Fitting an antibody to a mixed-charge surface of Cas2

A surface that mixes acidic and basic side chains with exposed backbone and hydrophobic patches poses an awkward problem: a charge that suits one residue may repel its neighbour, and a buried polar group needs a partner to replace the water it loses. The target here, the CRISPR-associated endoribonuclease Cas2 from Mycobacterium, presents such a surface to an antibody Fv. All structures and effects on binding described below are computed predictions, not laboratory measurements.

Target sequence: MEILVAYDISTASPDGERRLREIAKVCEGYGLRVQKSVFECQLEMREVRLLIHDVEKVIDPRTDRVAVYRLREPYRRYVVTRGRGPDVDWRQPVIL

Starting design: VH: QVQLQESGPGLVAPSQSLSITCTVSGFSLDKYNMNWVRQPPGKGLEWLGMIGRRDILRYNSALKSRLSISKDNSKSQVFLKMNSLHTDDTARYYCAREEDNSIDYWGQGTTLTVSS VL: DIVLTQSPASLSASVGETVTITCRASGNVDYYFAWYQQKQGKSPQLLVYSVDKRADGVPSRFSGSGSGTQYSLKINSLQPEDFGSYYCQHQSRNSLTFGGGTKLEIK

Here is the predicted structure of the unmutated complex.
Amino acid sequence: MEILVAYDISTASPDGERRLREIAKVCEGYGLRVQKSVFECQLEMREVRLLIHDVEKVIDPRTDRVAVYRLREPYRRYVVTRGRGPDVDWRQPVIL
Amino acid sequence: QVQLQESGPGLVAPSQSLSITCTVSGFSLDKYNMNWVRQPPGKGLEWLGMIGRRDILRYNSALKSRLSISKDNSKSQVFLKMNSLHTDDTARYYCAREEDNSIDYWGQGTTLTVSS
Amino acid sequence: DIVLTQSPASLSASVGETVTITCRASGNVDYYFAWYQQKQGKSPQLLVYSVDKRADGVPSRFSGSGSGTQYSLKINSLQPEDFGSYYCQHQSRNSLTFGGGTKLEIK
């Protein structure tokens, strides 16, 4: 399955900054970052359920949001991209 | 300090199997994608495969039928197995850590010679 | 899968010169592009990631650039420690691909 994960983590506090780093680490284990808070994954249904479980353990549901989308296959036929590629410095604290 | 150390048999006969162990320290293995890369003598780098979170696997498609990657998070070890060895599998074999979609740390590598 | 064609395969240059190594992709690289340096007898080391970001500790004389199918590594004012091999690399969701390498030698 082609999966898109998009998240919005509140960074109003140091704990929010920690959760932002942690959710990126979780998602890196399942797929490839394509935008600051967006990952593309190719997973089986069981792995999607594990991804959702792992993400839920990280977020603060009062302040954070995560969406997991199943894309139509093959996803390249259904995605249009413009602008520069993923060249954000992920090694710095994420302001976004 | 991040360290990666490969260990393997050194010399193996053709048609036999390779087993290489990568022992890591300085980071939690369950939080990183780990890659295997080889380099034949005097030649370039060839990616073999990756093991990620929840043992999600990716393999070089040309080698997939002969490769198996696994890990043991409790021992901080990643394993590479390759079956049906040929003399052109002679190479230096590296384990490598992935962060932010690039390889940031490489082991020293271990040399495999496949010789009759 | 994307094929990376790296050129030149070898290059001779003097200390103080500026050199450019190029890498051509067989299709658009919409994901991650990196450069690695390998000194003789040593493991590769990350030099540039995300097309144009220098890894920690990499001198400012190294710069990466490119988009689409064309990518370059430029080394200004070569130093003695810069001689060795250079590899470009692309990463997609399912695979990781290296260029064939460029050997940079002292003239």

Residues are numbered sequentially along each chain, not by an antibody convention. Each trial modifies the running best, initially the starting design.

The first trial makes the swap heavy-chain E99N in CDR-H3, where the glutamate forms a salt bridge with target K25. The substitution is predicted to enhance affinity and is carried forward. The asparagine hydrogen-bonds to the same lysine, although heavy-chain K31 loses its salt bridge with target E22. A neutral amide plausibly suits a spot where target E28 also lies nearby.

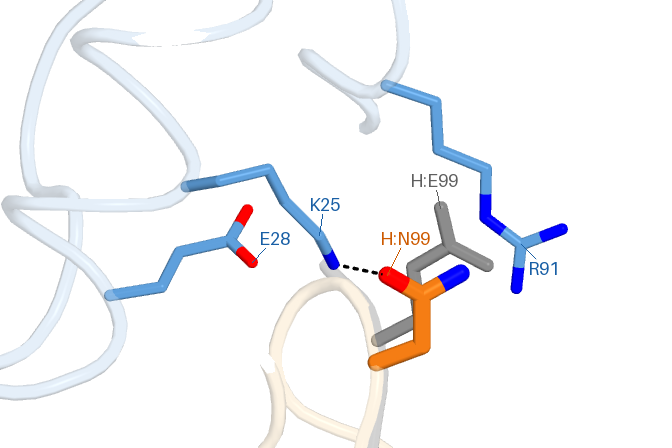
Heavy-chain E99N, with the old side chain in gray, the new in orange, and target K25, E28 and R91 in blue. Only one of the repeated predictions is pictured each time, with dashes for its possible hydrogen bonds; the text follows the consensus of the predictions, so the two can differ.

The second trial combines heavy-chain K31R/Y32D with light-chain Y31L. The heavy-chain lysine grazes target K25 and the adjacent tyrosine rests on it, while light-chain Y31 contacts target L32 and V34 and hydrogen-bonds to E40. Benchmarked against the running best, the variant ranks lower for predicted binding. The new arginine and aspartate form salt bridges with target E22 and K25 respectively, but the leucine scarcely reaches V34. The added charge pairs may not repay the lost aromatic contacts.

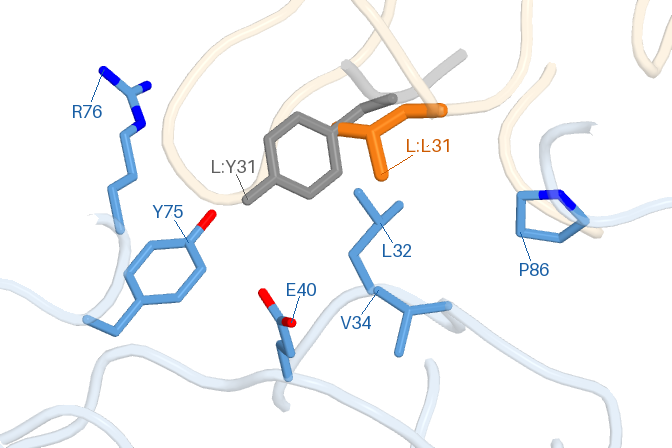
Light-chain Y31L with target L32, V34, E40 and Y75.

The third trial joins heavy-chain D55G to light-chain F33L/N94M. The aspartate has no lasting contact, the phenylalanine backbone hydrogen-bonds to target D87, and the asparagine to target Q42. Under this variant, interaction with the target is expected to be disfavoured. The methionine lies against target Q42, but both hydrogen bonds disappear, which may contribute to the decline.

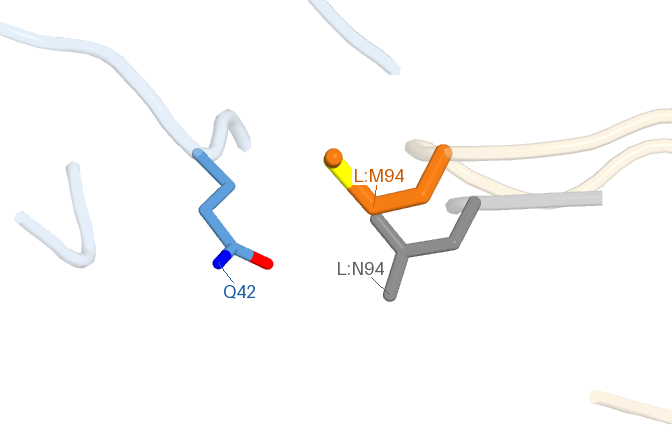
Light-chain N94M with target Q42.

The fourth trial tests heavy-chain R53E with light-chain S50E/S92T. The CDR-H2 arginine covers target V26, G29 and Y30 and forms a salt bridge with target D54; light-chain S50 hydrogen-bonds to target D87, and light-chain S92 brushes target L32. With these swaps, affinity is predicted to decrease sharply. The antibody can no longer be placed reliably, perhaps because an acid now faces target D54.

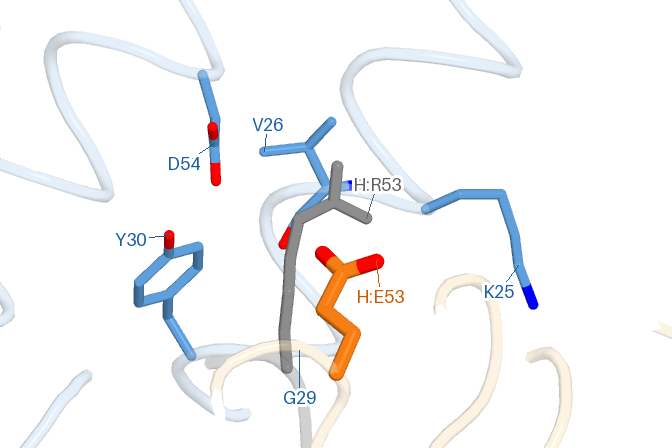
Heavy-chain R53E with target V26, G29, Y30 and D54.

The fifth trial pairs heavy-chain R53E, replacing the same arginine, with light-chain D52G/Q91P. The aspartate makes no steady contact, and the glutamine leans on target L32. The modelled effect is a much looser hold, again without a dependable pose. Two large losses sharing one charge reversal cast suspicion on it, though neither isolates it.

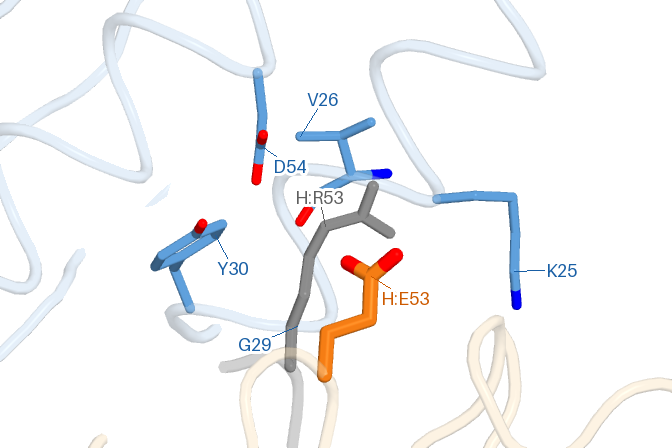
Heavy-chain R53E with target K25, V26, G29, Y30 and D54.

The sixth trial introduces heavy-chain R54W/N101D and light-chain Y31K. The arginine contacts target Y30 and L50 and pairs with D54, the asparagine skims target L32 and R33, and the tyrosine engages target L32, V34 and E40. Predicted affinity afterwards stands below that of the running best. The antibody adopts a different pose, with the tryptophan against target V26, G29 and Y30, the aspartate disengaged and the lysine just reaching target E56. This rearrangement obscures the part each swap plays.

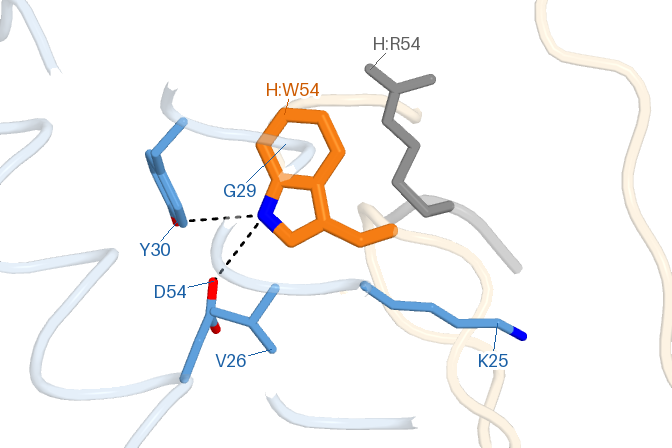
Heavy-chain R54W with target V26, G29, Y30 and D54, the old binder laid onto the new pose.

The seventh trial makes heavy-chain S102N and light-chain S50V/N94I. The heavy-chain serine grazes target R91, while the light-chain serine and asparagine hydrogen-bond to target D87 and Q42 respectively. The substitutions enhance predicted affinity, and all three are kept. In a shifted pose, the valine meets target V88, which the new asparagine only brushes, and the isoleucine rests on target Q42. Heavy-chain D100 and N101 gain hydrogen bonds to target E28 and G31, and heavy-chain R58 pairs with target E47. The benefit may come as much from this reseating as from the nonpolar contacts.

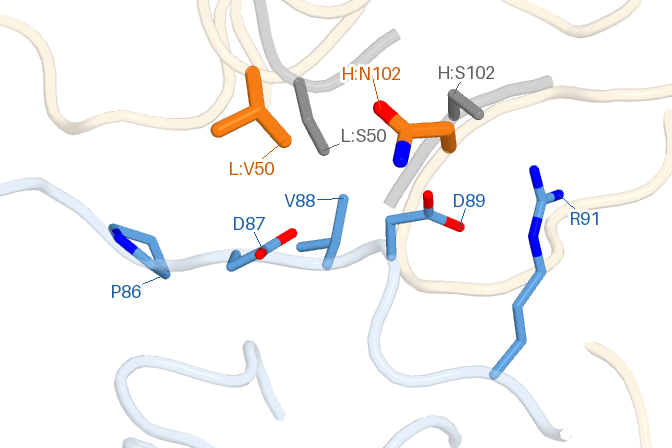
Light-chain S50V and heavy-chain S102N with target D87, V88 and R91.

The eighth trial combines heavy-chain N33T with light-chain Y31K/R93K. The asparagine hydrogen-bonds to the backbone of target E28, the tyrosine now lies on target G85 and P86, and the arginine pairs with target E2 amid L32, E40, C41, Q42 and Y75. Against the running best, the variant ranks far lower for computed binding. No credible pose emerges, so contacts cannot show which swap is responsible.

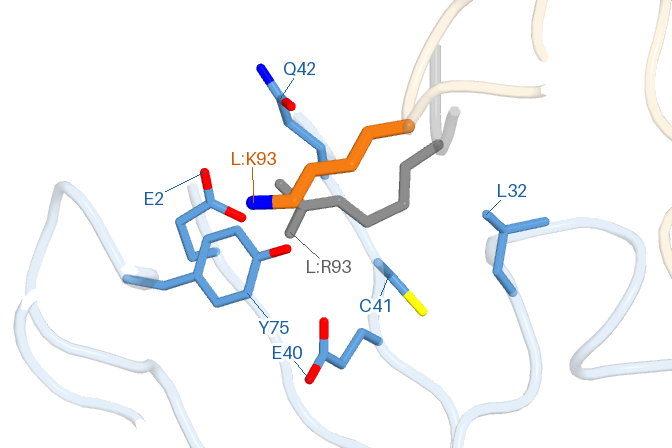
Light-chain R93K with target E2, L32, E40 and Y75, the variant laid onto the earlier pose.

The ninth trial makes heavy-chain N101D alone. This CDR-H3 asparagine now hydrogen-bonds to the backbone of target G31 and R33 and touches L32. Under this swap, interaction is predicted to be strongly disfavoured, and the pose becomes uncertain. Aspartate has nearly the same shape, but its side chain cannot donate hydrogen bonds, and its charge would probably sit badly against backbone carbonyls.

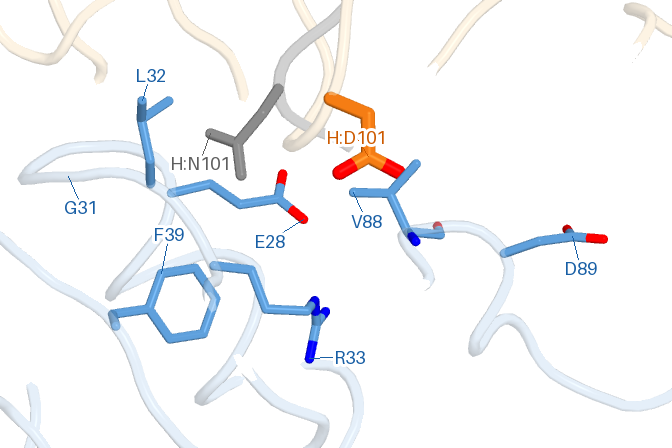
Heavy-chain N101D with target G31, L32 and R33, the variant laid onto the earlier pose.

The tenth trial tests heavy-chain R53F with light-chain Y32G/I94L. The arginine rests on target V26 and Y30, and the isoleucine on target Q42; the tyrosine covers target L32, R33 and V88 and hydrogen-bonds to the R33 backbone. In this event, affinity is expected to fall steeply. The phenylalanine and leucine both find contacts, but the glycine has none, the pose shifts, and heavy-chain N101 loses its bond to target G31. Removing the tyrosine is a plausible cause, though not an isolated one.

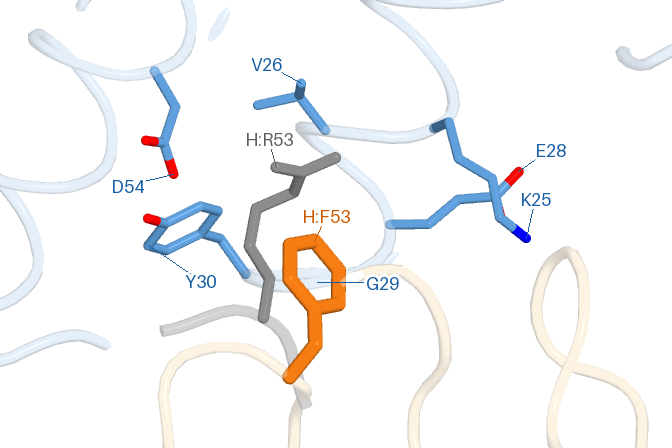
Heavy-chain R53F with target V26, G29, Y30 and D54.

The eleventh trial makes light-chain V29W/D30S/R93K. The valine has no stable contact, the aspartate pairs with target R76, and the arginine with target E2. The predicted effect is a tighter hold, and this variant becomes the running best. The tryptophan lies against target R76 and V88, the serine touches little, and the lysine bridges target E2 and E40. As the pose adjusts, light-chain V50 and D52 engage target R84. These gains may together outweigh the lost salt bridges to target R76 and E47. Evidently the lysine, also present in the eighth trial, is acceptable in other company.

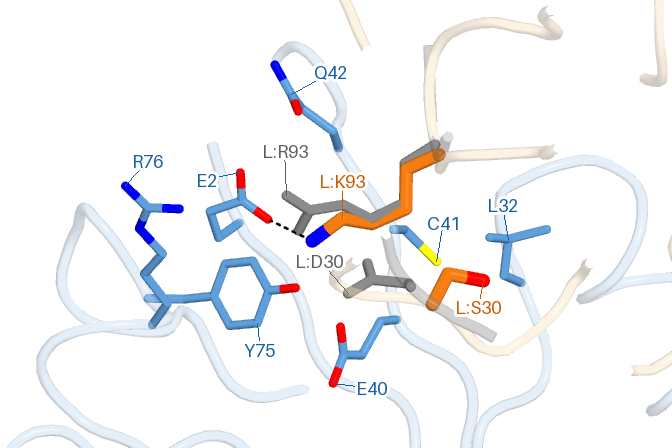
Light-chain D30S/R93K with target E2, E40, Y75 and R76.

The twelfth trial makes heavy-chain N99K, replacing the amide that hydrogen-bonds to target K25. Computed affinity after this swap stands below that of the running best. The lysine finds no steady partner, and light-chain V50 loses its backbone bond to target R84. Repulsion from target K25 is a likely reason, and the neutral amide has now outperformed both charges.

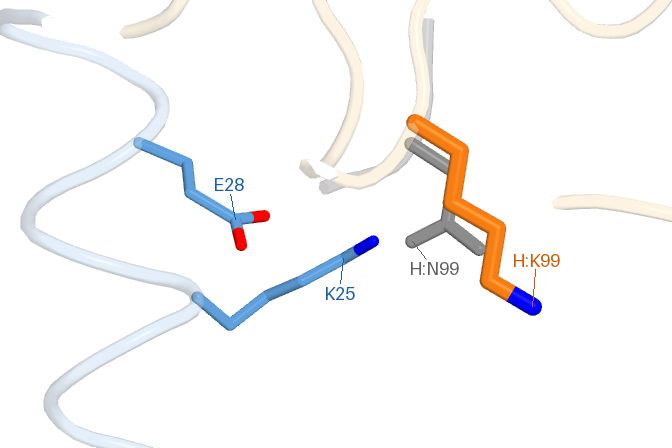
Heavy-chain N99K with target K25 and E28.

The thirteenth trial makes light-chain I94Q in CDR-L3, where the isoleucine rests on target Q42. The substitution is roughly neutral for predicted affinity, and isoleucine stays. The glutamine keeps the contact and adds a hydrogen bond to that residue's backbone, which may only repay the cost of stripping water from the amide.

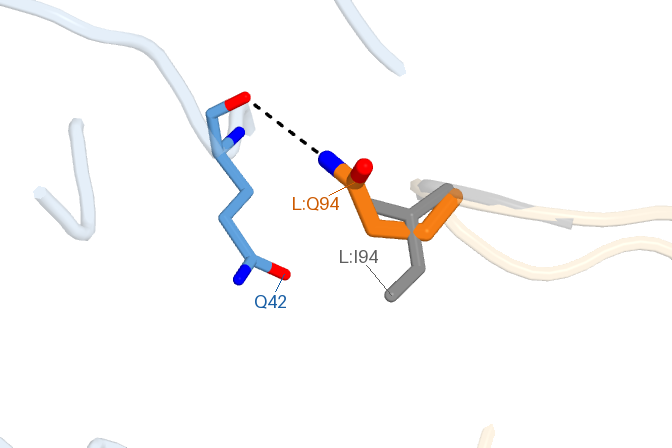
Light-chain I94Q with target Q42.

The fourteenth trial joins heavy-chain Y32L to light-chain N28T/K93Y. The tyrosine lies on target K25, the asparagine grazes target P86, and the lysine pairs with target E2 and E40. Benchmarked against the running best, the variant ranks far lower for modelled binding. The new tyrosine hydrogen-bonds to target E2 but forms neither salt bridge, while the leucine hardly reaches target K25 and the threonine has no lasting contact. Losing the cation beside two acids probably contributes.

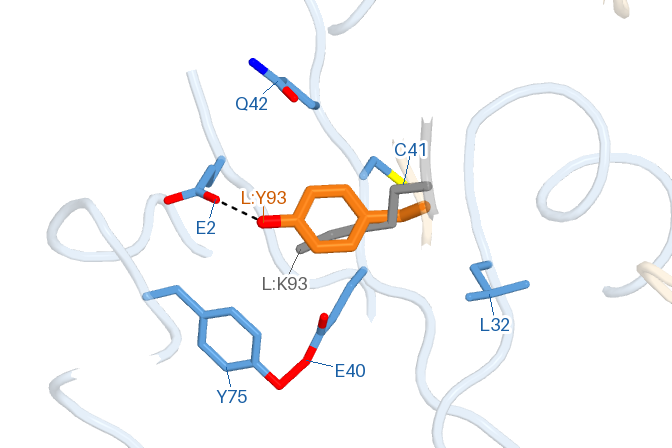
Light-chain K93Y with target E2, L32, E40 and Q42.

The fifteenth trial combines heavy-chain R54Y with light-chain V50S/K93R. The arginine touches target L50 and pairs with D54, the valine backbone bonds to target R84, and the lysine bridges target E2 and E40. Under this variant, interaction is expected to be strongly disfavoured. The new arginine keeps both salt bridges, but the serine disengages and the tyrosine settles on target V26, G29 and Y30. In the shifted pose, heavy-chain R53 loses target V26 and Y30. The damage therefore seems likelier to stem from the tyrosine or serine.

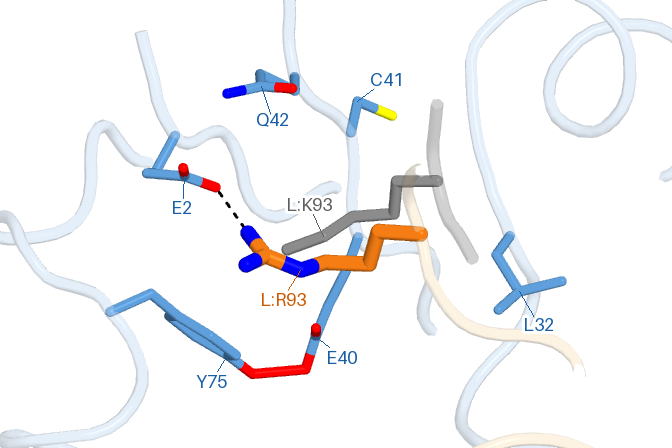
Light-chain K93R with target E2, E40 and Y75.

The best design overall comes from the eleventh trial and carries heavy-chain E99N/S102N and light-chain V29W/D30S/S50V/R93K/N94I. Its predicted binding is far better than that of the starting design, and its interface is modelled with confidence.

Final design: VH: QVQLQESGPGLVAPSQSLSITCTVSGFSLDKYNMNWVRQPPGKGLEWLGMIGRRDILRYNSALKSRLSISKDNSKSQVFLKMNSLHTDDTARYYCARENDNNIDYWGQGTTLTVSS VL: DIVLTQSPASLSASVGETVTITCRASGNWSYYFAWYQQKQGKSPQLLVYVVDKRADGVPSRFSGSGSGTQYSLKINSLQPEDFGSYYCQHQSKISLTFGGGTKLEIK

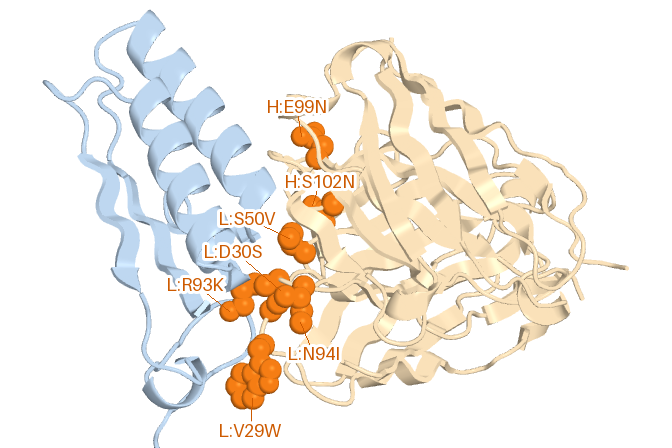
The final complex, with the target in pale blue, the binder in pale orange and side chains that differ from the start as orange spheres.

The predictions most clearly favour neutral amides in CDR-H3, where single swaps support asparagine at heavy-chain 99, beside target K25, and at heavy-chain 101, against the backbone of target G31 and R33. Light-chain 94 accepts isoleucine or glutamine about equally against target Q42.

Less directly, the combined swaps favour arginines at heavy-chain 53 and 54, near target Y30 and D54, and a cation at light-chain 93 for target E2 and E40. They also favour keeping the tyrosines at heavy-chain 32 and light-chain 31 and 32, with tryptophan at light-chain 29 against target R76 and V88 and valine at light-chain 50 beside target R84. The predicted liabilities are an acid at heavy-chain 101 and probably 53, either charge at heavy-chain 99, and new salt bridges bought at the expense of aromatic contacts.